Student: How does a small helical binder grip a site where two tryptophans sit on loops, among lysines and arginines, beside a helix faced with small side chains? The target is a DUF6593 domain-containing protein from Polyporaceae.

Target sequence: MSLNVSFTSDDLLNSTVINDSTGQTLFYISTPFRFGTQVSTIRDADKNLVASYEHRWGKDRVTFHGETRNVSQWLPKRSWLSNNRVLYVQNGRSYVWKPNRFNSSYKVLDTQTDTIAARTHHRSFGFLSKRRVGIDVHEELVPYLDALILAFMICECDRRVSATASRNAATTSPLASPPTSPVIVVTPSV

Starting minibinder sequence: DDLESIAISNNSPMTREQFEENLRKSIEAGEISPANGARLRSYFLRYKAMYDAYEAAESGEPPAQ

Folding the sequences together gives this model.
């Protein structure tokens, strides 16, 4: 049995995660604006804290169910020459996050079988359908939805940091930052 | 460019010494060519300088000119 979830905002750091089939709220994601280290929180439907993500530019930390780890430990890259991150779940199973080269979506693949266990979607305004940012989650990953949401946030922040850094380097000035949305400010200011 | 993205993602968690050791090992293992390794180093050094300037600004240090 698969589960489709969507985000109420394109800003994943300030959004509500809903079950598309039922309209039920599953998680609240909040990142209050502030100078310095930004902290994103994920809370369940009862507002209990599930995870937090401290944006520290390369030294990011997550707290997941009360345990704090560096992002490099919680969602390690496949190798230092790869941008693909791996989510490890109980029972030794692992899932690699592979970005689509042409948009901001990801396929989440079982590393042993190469089968898709989840797939993210970017916002779509197609003629016959309008689609929010979301995740189609296959049955095997449904029990780990909270981890999947956190992993998606981490991967999306990676993408945004890389885009900002490339843009700034193209101007040849380390101090020339474009005026950016709160999302950009949150990501580089970790 | 994949090499540029890889350099960006490594600029903060690696010291220069860690980067050079990882690069040496990867060239010896054939995981990256020496030519692409040199390109990766160029990106790494550029983005490391940007990261260091950013970190100094966050700590309250005056930005570099």
């Amino acid at each position: 049995m698969s589960l489709n979830v969507s985000f109420t905002s394109d800003d994943l750091l300030n959004s509500t995660v809903i079950n598309d089939s039922t309209g039920q709220t599953l998680f609240y994601i909040s990142t209050p604006f502030r100078f310095g280290t930004q902290v994103s929180t994920i809370r369940d439907a009862d507002k209990n804290l599930v995870a937090s993500y401290e944006h520290r530019w390369g030294k990011d930390r997550v707290t997941f169910h009360g345990e704090t780890r560096n992002v490099s430990q919680w969602l390690p890259k496949r190798s230092w020459l790869s941008n693909n991150r791996v989510l490890y779940v109980q029972n030794g199973r692992s899932y690699v996050w592979k970005p689509n080269r042409f948009n901001s979506s990801y396929k989440v693949l079982d590393t042993q079988t190469d089968t898709i266990a989840a797939r993210t979607h970017h916002r779509s305004f197609g003629f016959l359908s309008k689609r929010r940012v979301g995740i189609d989650v296959h049955e095997e990953l449904v029990p780990y939805l909270d981890a999947l949401i956190l992993a998606f946030m981490i991967c999306e922040c990676d993408r945004r940091v890389s885009a900002t850094a490339s843009r700034n380097a193209a101007t040849t000035s380390p101090l020339a930052s474009p005026p950016t949305s709160p999302v950009i400010v949150v990501t580089p200011s970790v | 460019d994949d090499l540029e993205s890889i350099a960006i993602s490594n600029n903060s968690p690696m010291t220069r010494e860690q980067f050079e050791e990882n690069l040496r090992k990867s060239i010896e293992a054939g995981e990256i060519s020496p030519a692409n390794g040199a390109r990766l180093r160029s990106y790494f050094l550029r983005y490391k300088a940007m990261y260091d300037a950013y970190e100094a600004a966050e700590s309250g240090e005056p930005p570099a000119q």

Tutor: It has to cover greasy surfaces while satisfying the polar groups around them. At the start, binder Met14, Phe19, Asn22, Leu23 and Leu40 gather around target Trp80, and binder Tyr51 and Tyr54 lie against target Trp57. The binder's first helix hydrogen bonds to target Lys77 and Asn83, while its Ile8 and Tyr47 meet the target helix at Ala165. All structures and binding effects here are model predictions, not experimental findings.

Student: What does L40E do in the binder's third helix?

Tutor: It is predicted to be very harmful. Leu40 packs against target Trp80, and with glutamate there is no reliable placement of the binder. Burying a carboxylate against an indole ring probably costs too much lost hydration. We keep the starting sequence as our working design.

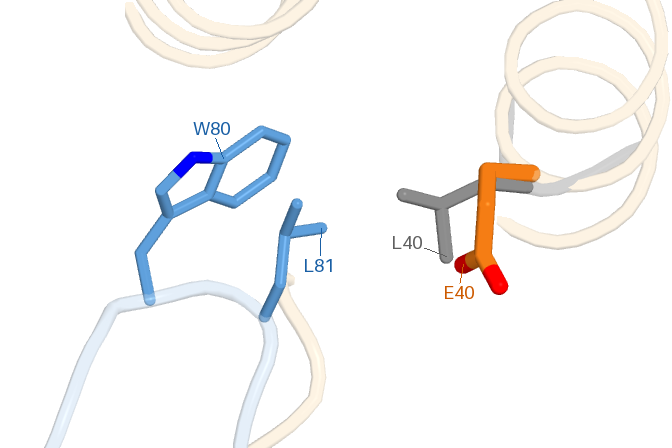
L40E near target Trp80 and Leu81, with the old side chain gray, the new one orange and target residues blue. Throughout, dashed lines are the polar contacts of just the one model drawn; only those that persist from model to model count as bonds in the text.

Student: What about I8A, L23H and Y51D together?

Tutor: This variant ranks far lower, with no trustworthy pose. Binder Ile8 had covered target Ser162 and Ala165, Leu23 had met Trp80, and Tyr51 had met Trp57. Each substitution shrinks a hydrophobic contact or makes it more polar, so we cannot single one out.

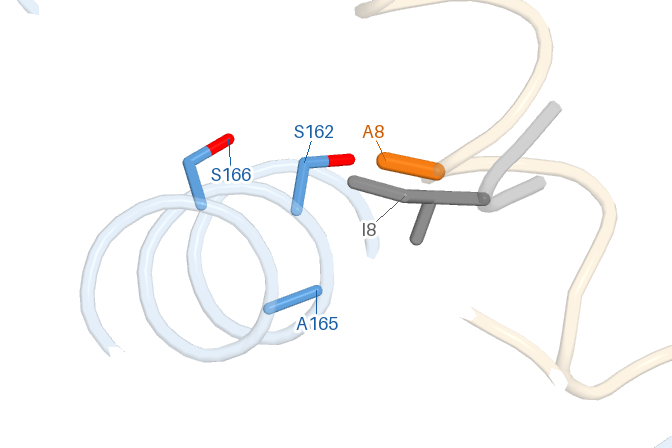
I8A beside target Ser162, Ala165 and Ser166.

Student: And N11A, in the first helix?

Tutor: It is predicted to be beneficial and joins the working design. Asn11 only grazes target Trp57, and alanine makes no consistent contact. The binder shifts, and its Ile32 loosens from target Leu81. These contacts do not explain the gain, though alanine's greater liking for helices may contribute.

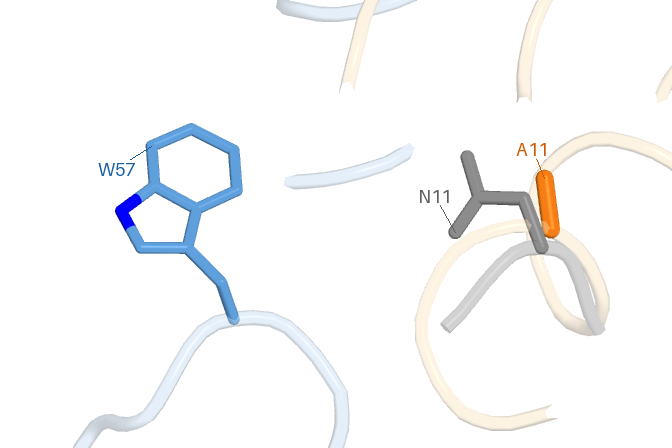
N11A beside target Trp57.

Student: How does P13E fare, in the loop after that helix?

Tutor: It is predicted to be neutral, so proline stays. Pro13 brushes target Gly58, whereas glutamate forms a salt bridge with target Arg85. The pose moves, adding packing on target Trp80 and Leu81 but breaking binder Ser9's hydrogen bond to Asn83. The gains and losses may simply cancel.

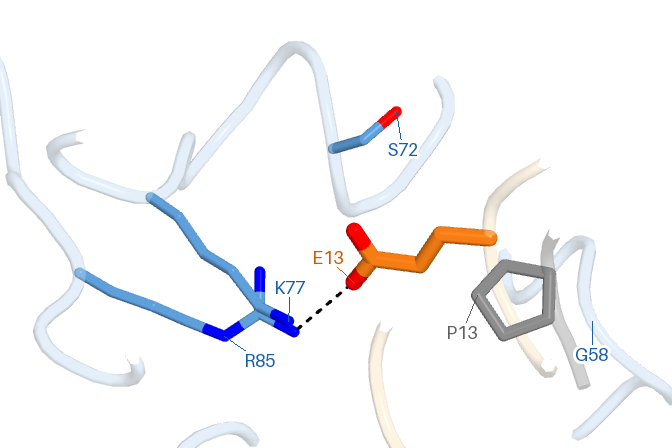
P13E with target Gly58, Ser72, Lys77 and Arg85.

Student: What happens with E55D, in the third helix?

Tutor: It ranks about the same and is not adopted. Both acids make only glancing contact with target Lys59 in this setting. Binder Arg46 picks up packing on target Ala169, without evident benefit.

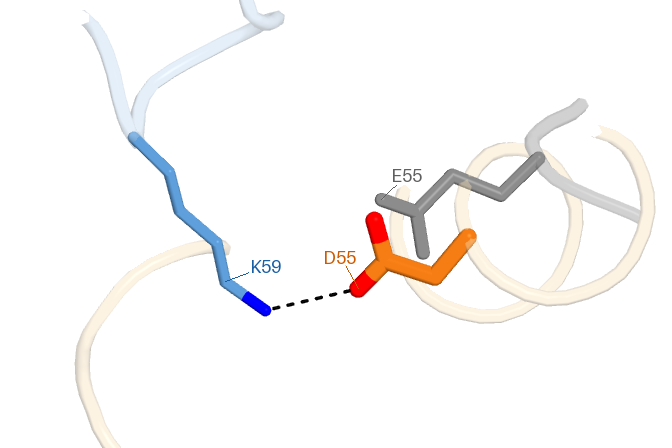
E55D near target Lys59.

Student: And Y47L, on the same helix?

Tutor: That is expected to hurt badly. Tyr47 rests on target Ala165 and Ala169, which leucine scarcely reaches. Alanines offer little protruding surface, so the binder probably has to supply the reach and breadth, as an aromatic ring does.

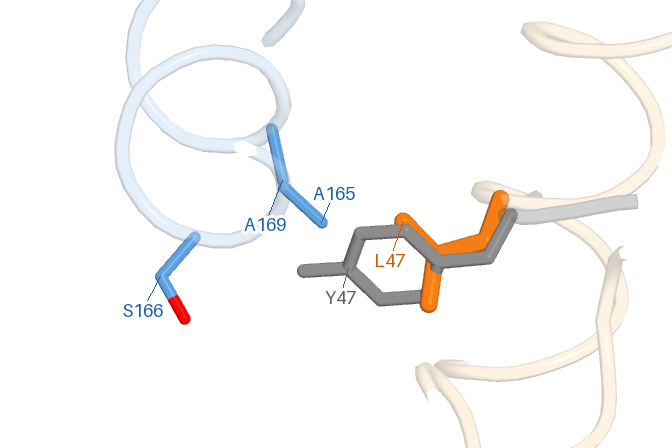
Y47L facing target Ala165, Ser166 and Ala169.

Student: What does L23F do in the second helix?

Tutor: It gives a poorer predicted binder. Leu23 sits snugly against target Trp80, while phenylalanine makes only marginal contact despite being larger. The likely lesson is that shape matters here, and a rigid ring fits less well than a branched chain.

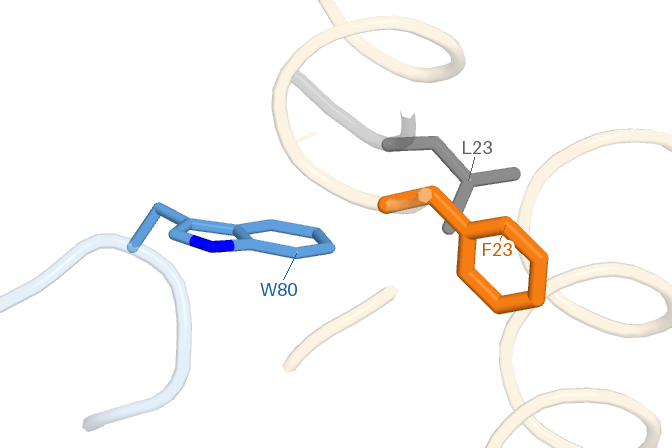
L23F beside target Trp80.

Student: How about I32R, in the loop that follows?

Tutor: It is predicted to be deleterious. Both side chains only skim target Leu81. Elsewhere, binder Tyr54 and Glu55 gain contacts with the target's Arg56 and Trp57 loop, but binder Ser26 loses its hydrogen bond to Trp80. That loss may outweigh the gains.

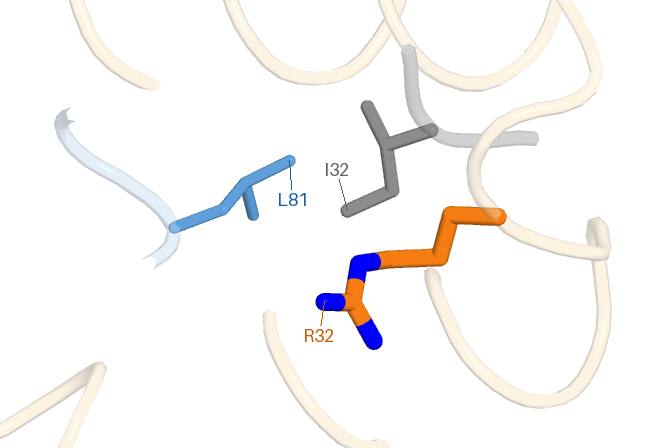
I32R near target Leu81.

Student: What comes of combining S9R, E31D and M50L?

Tutor: The variant ranks far lower. Binder Ser9 hydrogen bonds to target Lys77 and Asn83; arginine lies against both but bonds only to Asn83, bringing positive charge near the lysine. Position 31 remains at the fringe of target Leu81, and position 50 moves from target Ala165 to Ala169. The pose shifts, and binder Ser5 loses its bond to Asn83. Arg9 is a plausible cause, but it is not isolated.

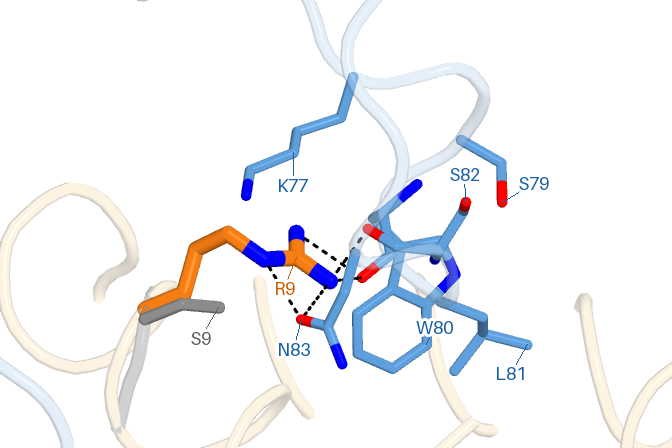
S9R with target Lys77, Ser79, Trp80, Leu81, Ser82 and Asn83.

Student: And N10S, S12A and F19Y?

Tutor: Together they are expected to hurt. Binder Asn10 and Ser12 hydrogen bond to the backbones of target Trp80 and Trp57, respectively, and both bonds disappear. Serine may be too short at 10, and alanine has no hydroxyl at 12. Tyr19 still packs on Trp80 as phenylalanine did, so the lost bonds are the likelier explanation.

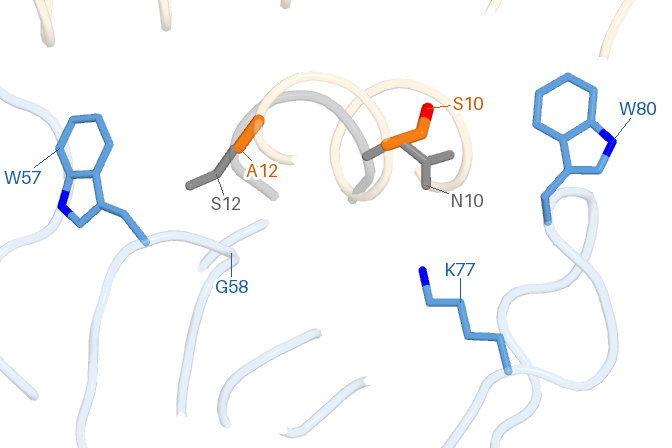
S12A and N10S with target Trp57, Gly58, Lys77 and Trp80.

Student: What about K48R, D52L and E55D, all in the third helix?

Tutor: This is a better predicted binder, and all three enter the working design. Asp55 forms a salt bridge with target Lys59, which glutamate only approached, and binder Tyr54 gains a hydrogen bond to the backbone of target Trp57. Positions 48 and 52 have no lasting target contact before or after. Since E55D alone was neutral, its companions seem to matter, perhaps by steadying the helix, which leucine favors more than aspartate does.

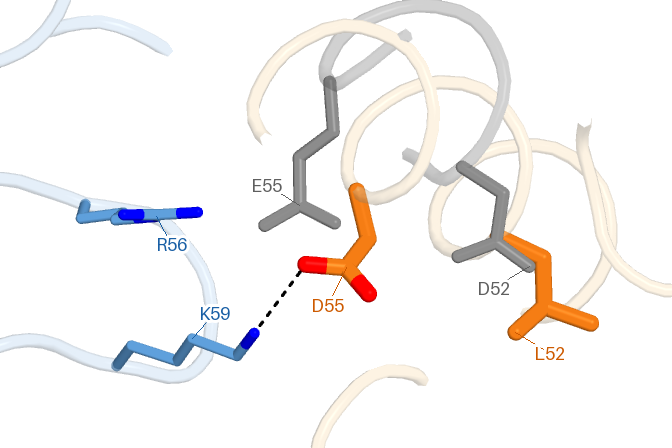
E55D and D52L with target Arg56 and Lys59.

Student: How do D1W, S9E and Y54F fare?

Tutor: The combination is predicted to be harmful. Binder Asp1 lightly touches target Leu81, Ser82, Asn83 and Arg101, while tryptophan brushes only Leu81. Glu9 keeps the bond to Asn83 and forms a salt bridge with target Lys77, but sits near the like charge of target Asp158. Phe54 still packs on target Trp57, but loses tyrosine's hydrogen bond to that backbone and its contact with Pro182. Repulsion or the missing hydroxyl could each contribute.

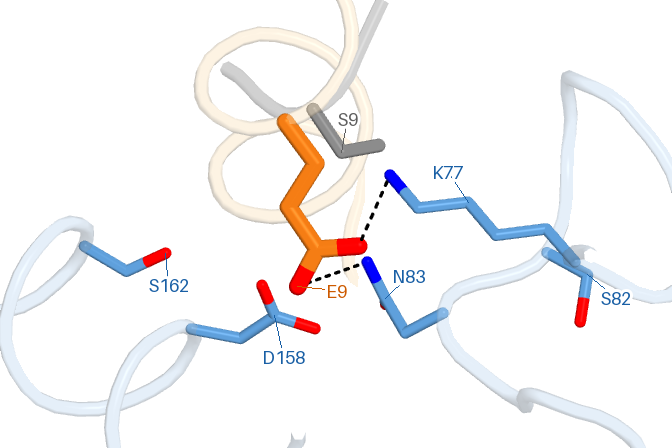
S9E among target Lys77, Ser82, Asn83, Asp158 and Ser162.

Student: What do S5N, N22M and Y51W do?

Tutor: This variant ranks lower. Asn5 is as loosely engaged with target Asn83 as serine was, also grazing Ser162, and Met22 keeps asparagine's packing on target Trp80. Trp51 retains the contact with target Trp57 and adds a hydrogen bond to its backbone, while binder Tyr54 loses its own. That looks like an exchange, and the contacts leave the decline unexplained.

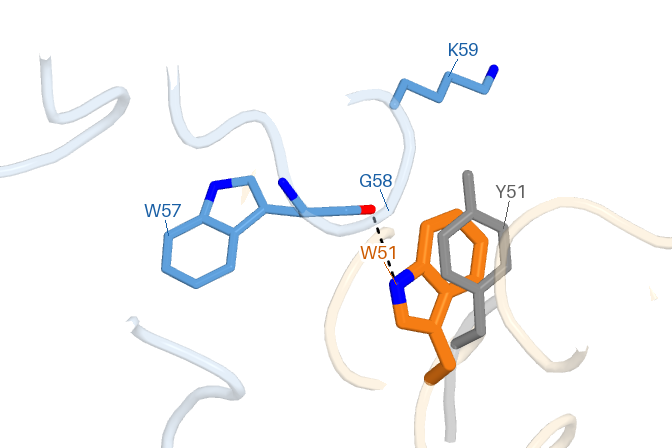
Y51W with target Trp57, Gly58 and Lys59.

Student: And E4P, I8L and I32L?

Tutor: They are predicted to be helpful, and all three are carried forward. Pro4 trades glutamate's hydrogen bond to target Ser166 for packing on Ala165 and Ala169; proline is often tolerated near the start of a helix. Ile8 had met target Ser162 and Ala165, whereas Leu8 nestles among Trp57, Val161, Ala165, Leu175 and Pro179, and its backbone hydrogen bonds to Trp57. Leu32 touches target Leu81 less than isoleucine did.

The binder also shifts. Its Asn10 gains a bond to target Lys77 and its Ser5 packs on Ser162, while its Ser9 releases Asn83 and its Tyr47 leaves the two alanines. Leu8's hydrophobic niche is an appealing explanation, but the credit belongs to the set.

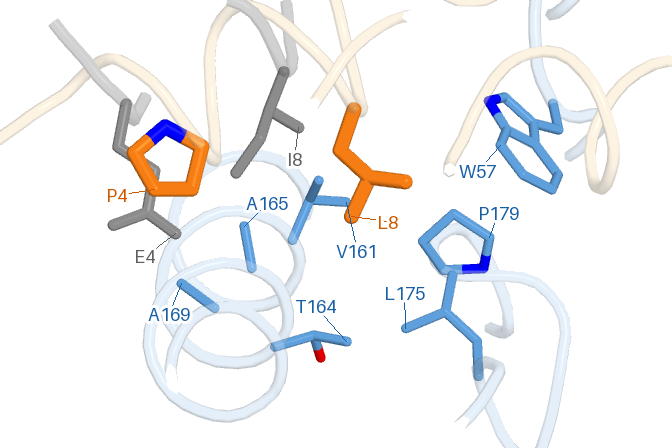
I8L and E4P with target Trp57, Val161, Thr164, Ala165, Ala169, Leu175 and Pro179.

Student: What does Y51N do?

Tutor: It gives a much poorer predicted binder. Asparagine still contacts target Trp57, but binder Leu8 loses its bond to Trp57 and its packing on Pro179, and binder Ser9 loses its bond to Lys77. Binder Asn10 gains only some packing on Trp80. A broad ring at 51 may hold Trp57 where the first helix can engage it.

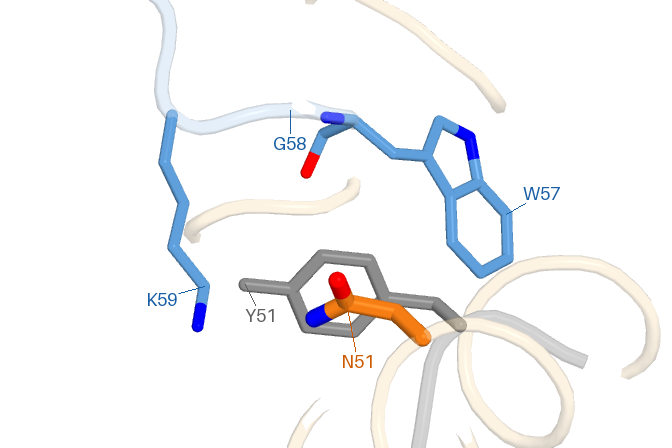
Y51N beside target Trp57, Gly58 and Lys59.

Student: And Y43E, earlier in the third helix?

Tutor: It is predicted to be strongly deleterious. Tyr43 packs on target Ala169, and with glutamate no dependable pose emerges. An alanine methyl offers nothing to compensate a charge, and the ring may also support the binder's own fold.

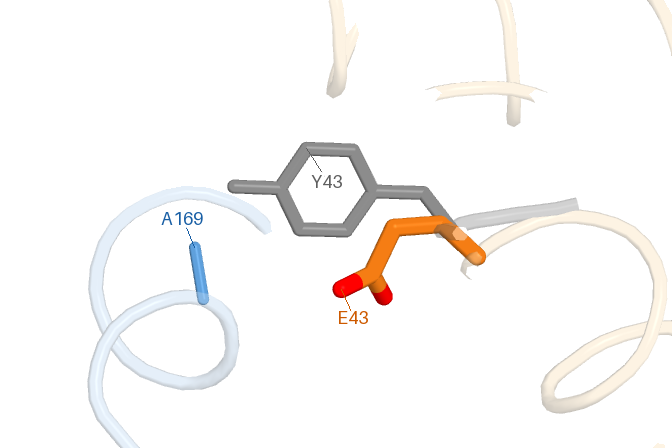
Y43E near target Ala169.

Student: What about Y51W by itself?

Tutor: It is predicted to be harmless but no improvement, so tyrosine stays. Tryptophan keeps the packing on target Trp57, bonds to its backbone and reaches Lys59, while binder Asp55 loses a salt bridge to target Arg56. This fits a preference for an aromatic ring at 51. It also hints that S5N or N22M caused the earlier decline, although the working design has changed since.

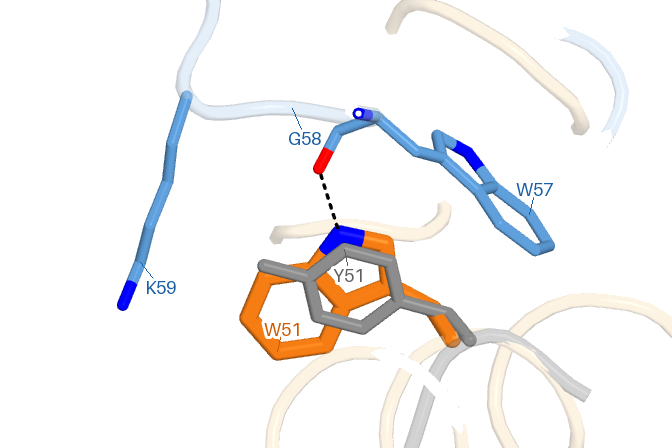
Y51W against target Trp57, Gly58 and Lys59.

Student: Which design comes out best overall?

Tutor: The one carrying E4P, I8L, N11A, I32L, K48R, D52L and E55D. It ranks far higher than the start, and its predicted interface is confident.

Final sequence: DDLPSIALSNASPMTREQFEENLRKSIEAGELSPANGARLRSYFLRYRAMYLAYDAAESGEPPAQ

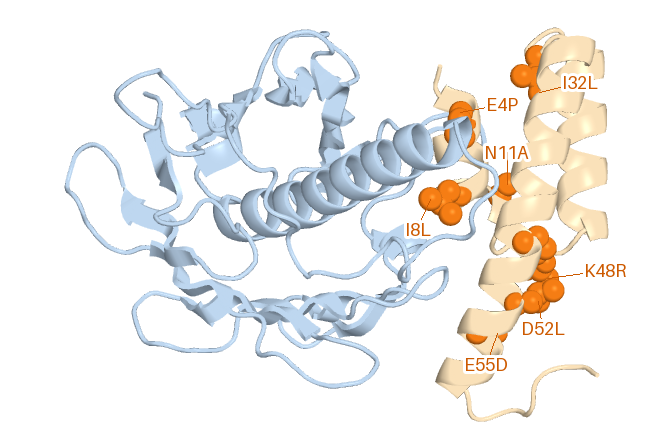
The final complex, with the target pale blue, the binder pale orange and side chains that differ from the start as orange spheres.

Student: So what does this target want from a binder?

Tutor: The predictions favor enclosing both tryptophans. Target Trp80 is cradled by binder Met14, Phe19, Asn22, Leu23 and Leu40, with a hydrogen bond from Ser26; leucine is the preferred choice at 23 and 40. Target Trp57 is met by Leu8, Met50, an aromatic ring at 51, and Tyr54, which also bonds to its backbone. Along the target helix, the favored design uses Pro4 and tyrosines at 43 and 47, the latter ending up against Asn168.

Around these patches, the predictions favor compact polar groups on the binder: Ser9 and Asn10 toward target Lys77 and the Trp80 loop, Ser12 toward Trp57, and Asp55 toward Arg56 and Lys59. Alanine suits position 11. They disfavor glutamate at 40 or 43, smaller side chains at 47 or 51, phenylalanine at 23, arginine at 32 and, less certainly, long charged residues at 9. An added salt bridge alone is no assurance of better predicted binding.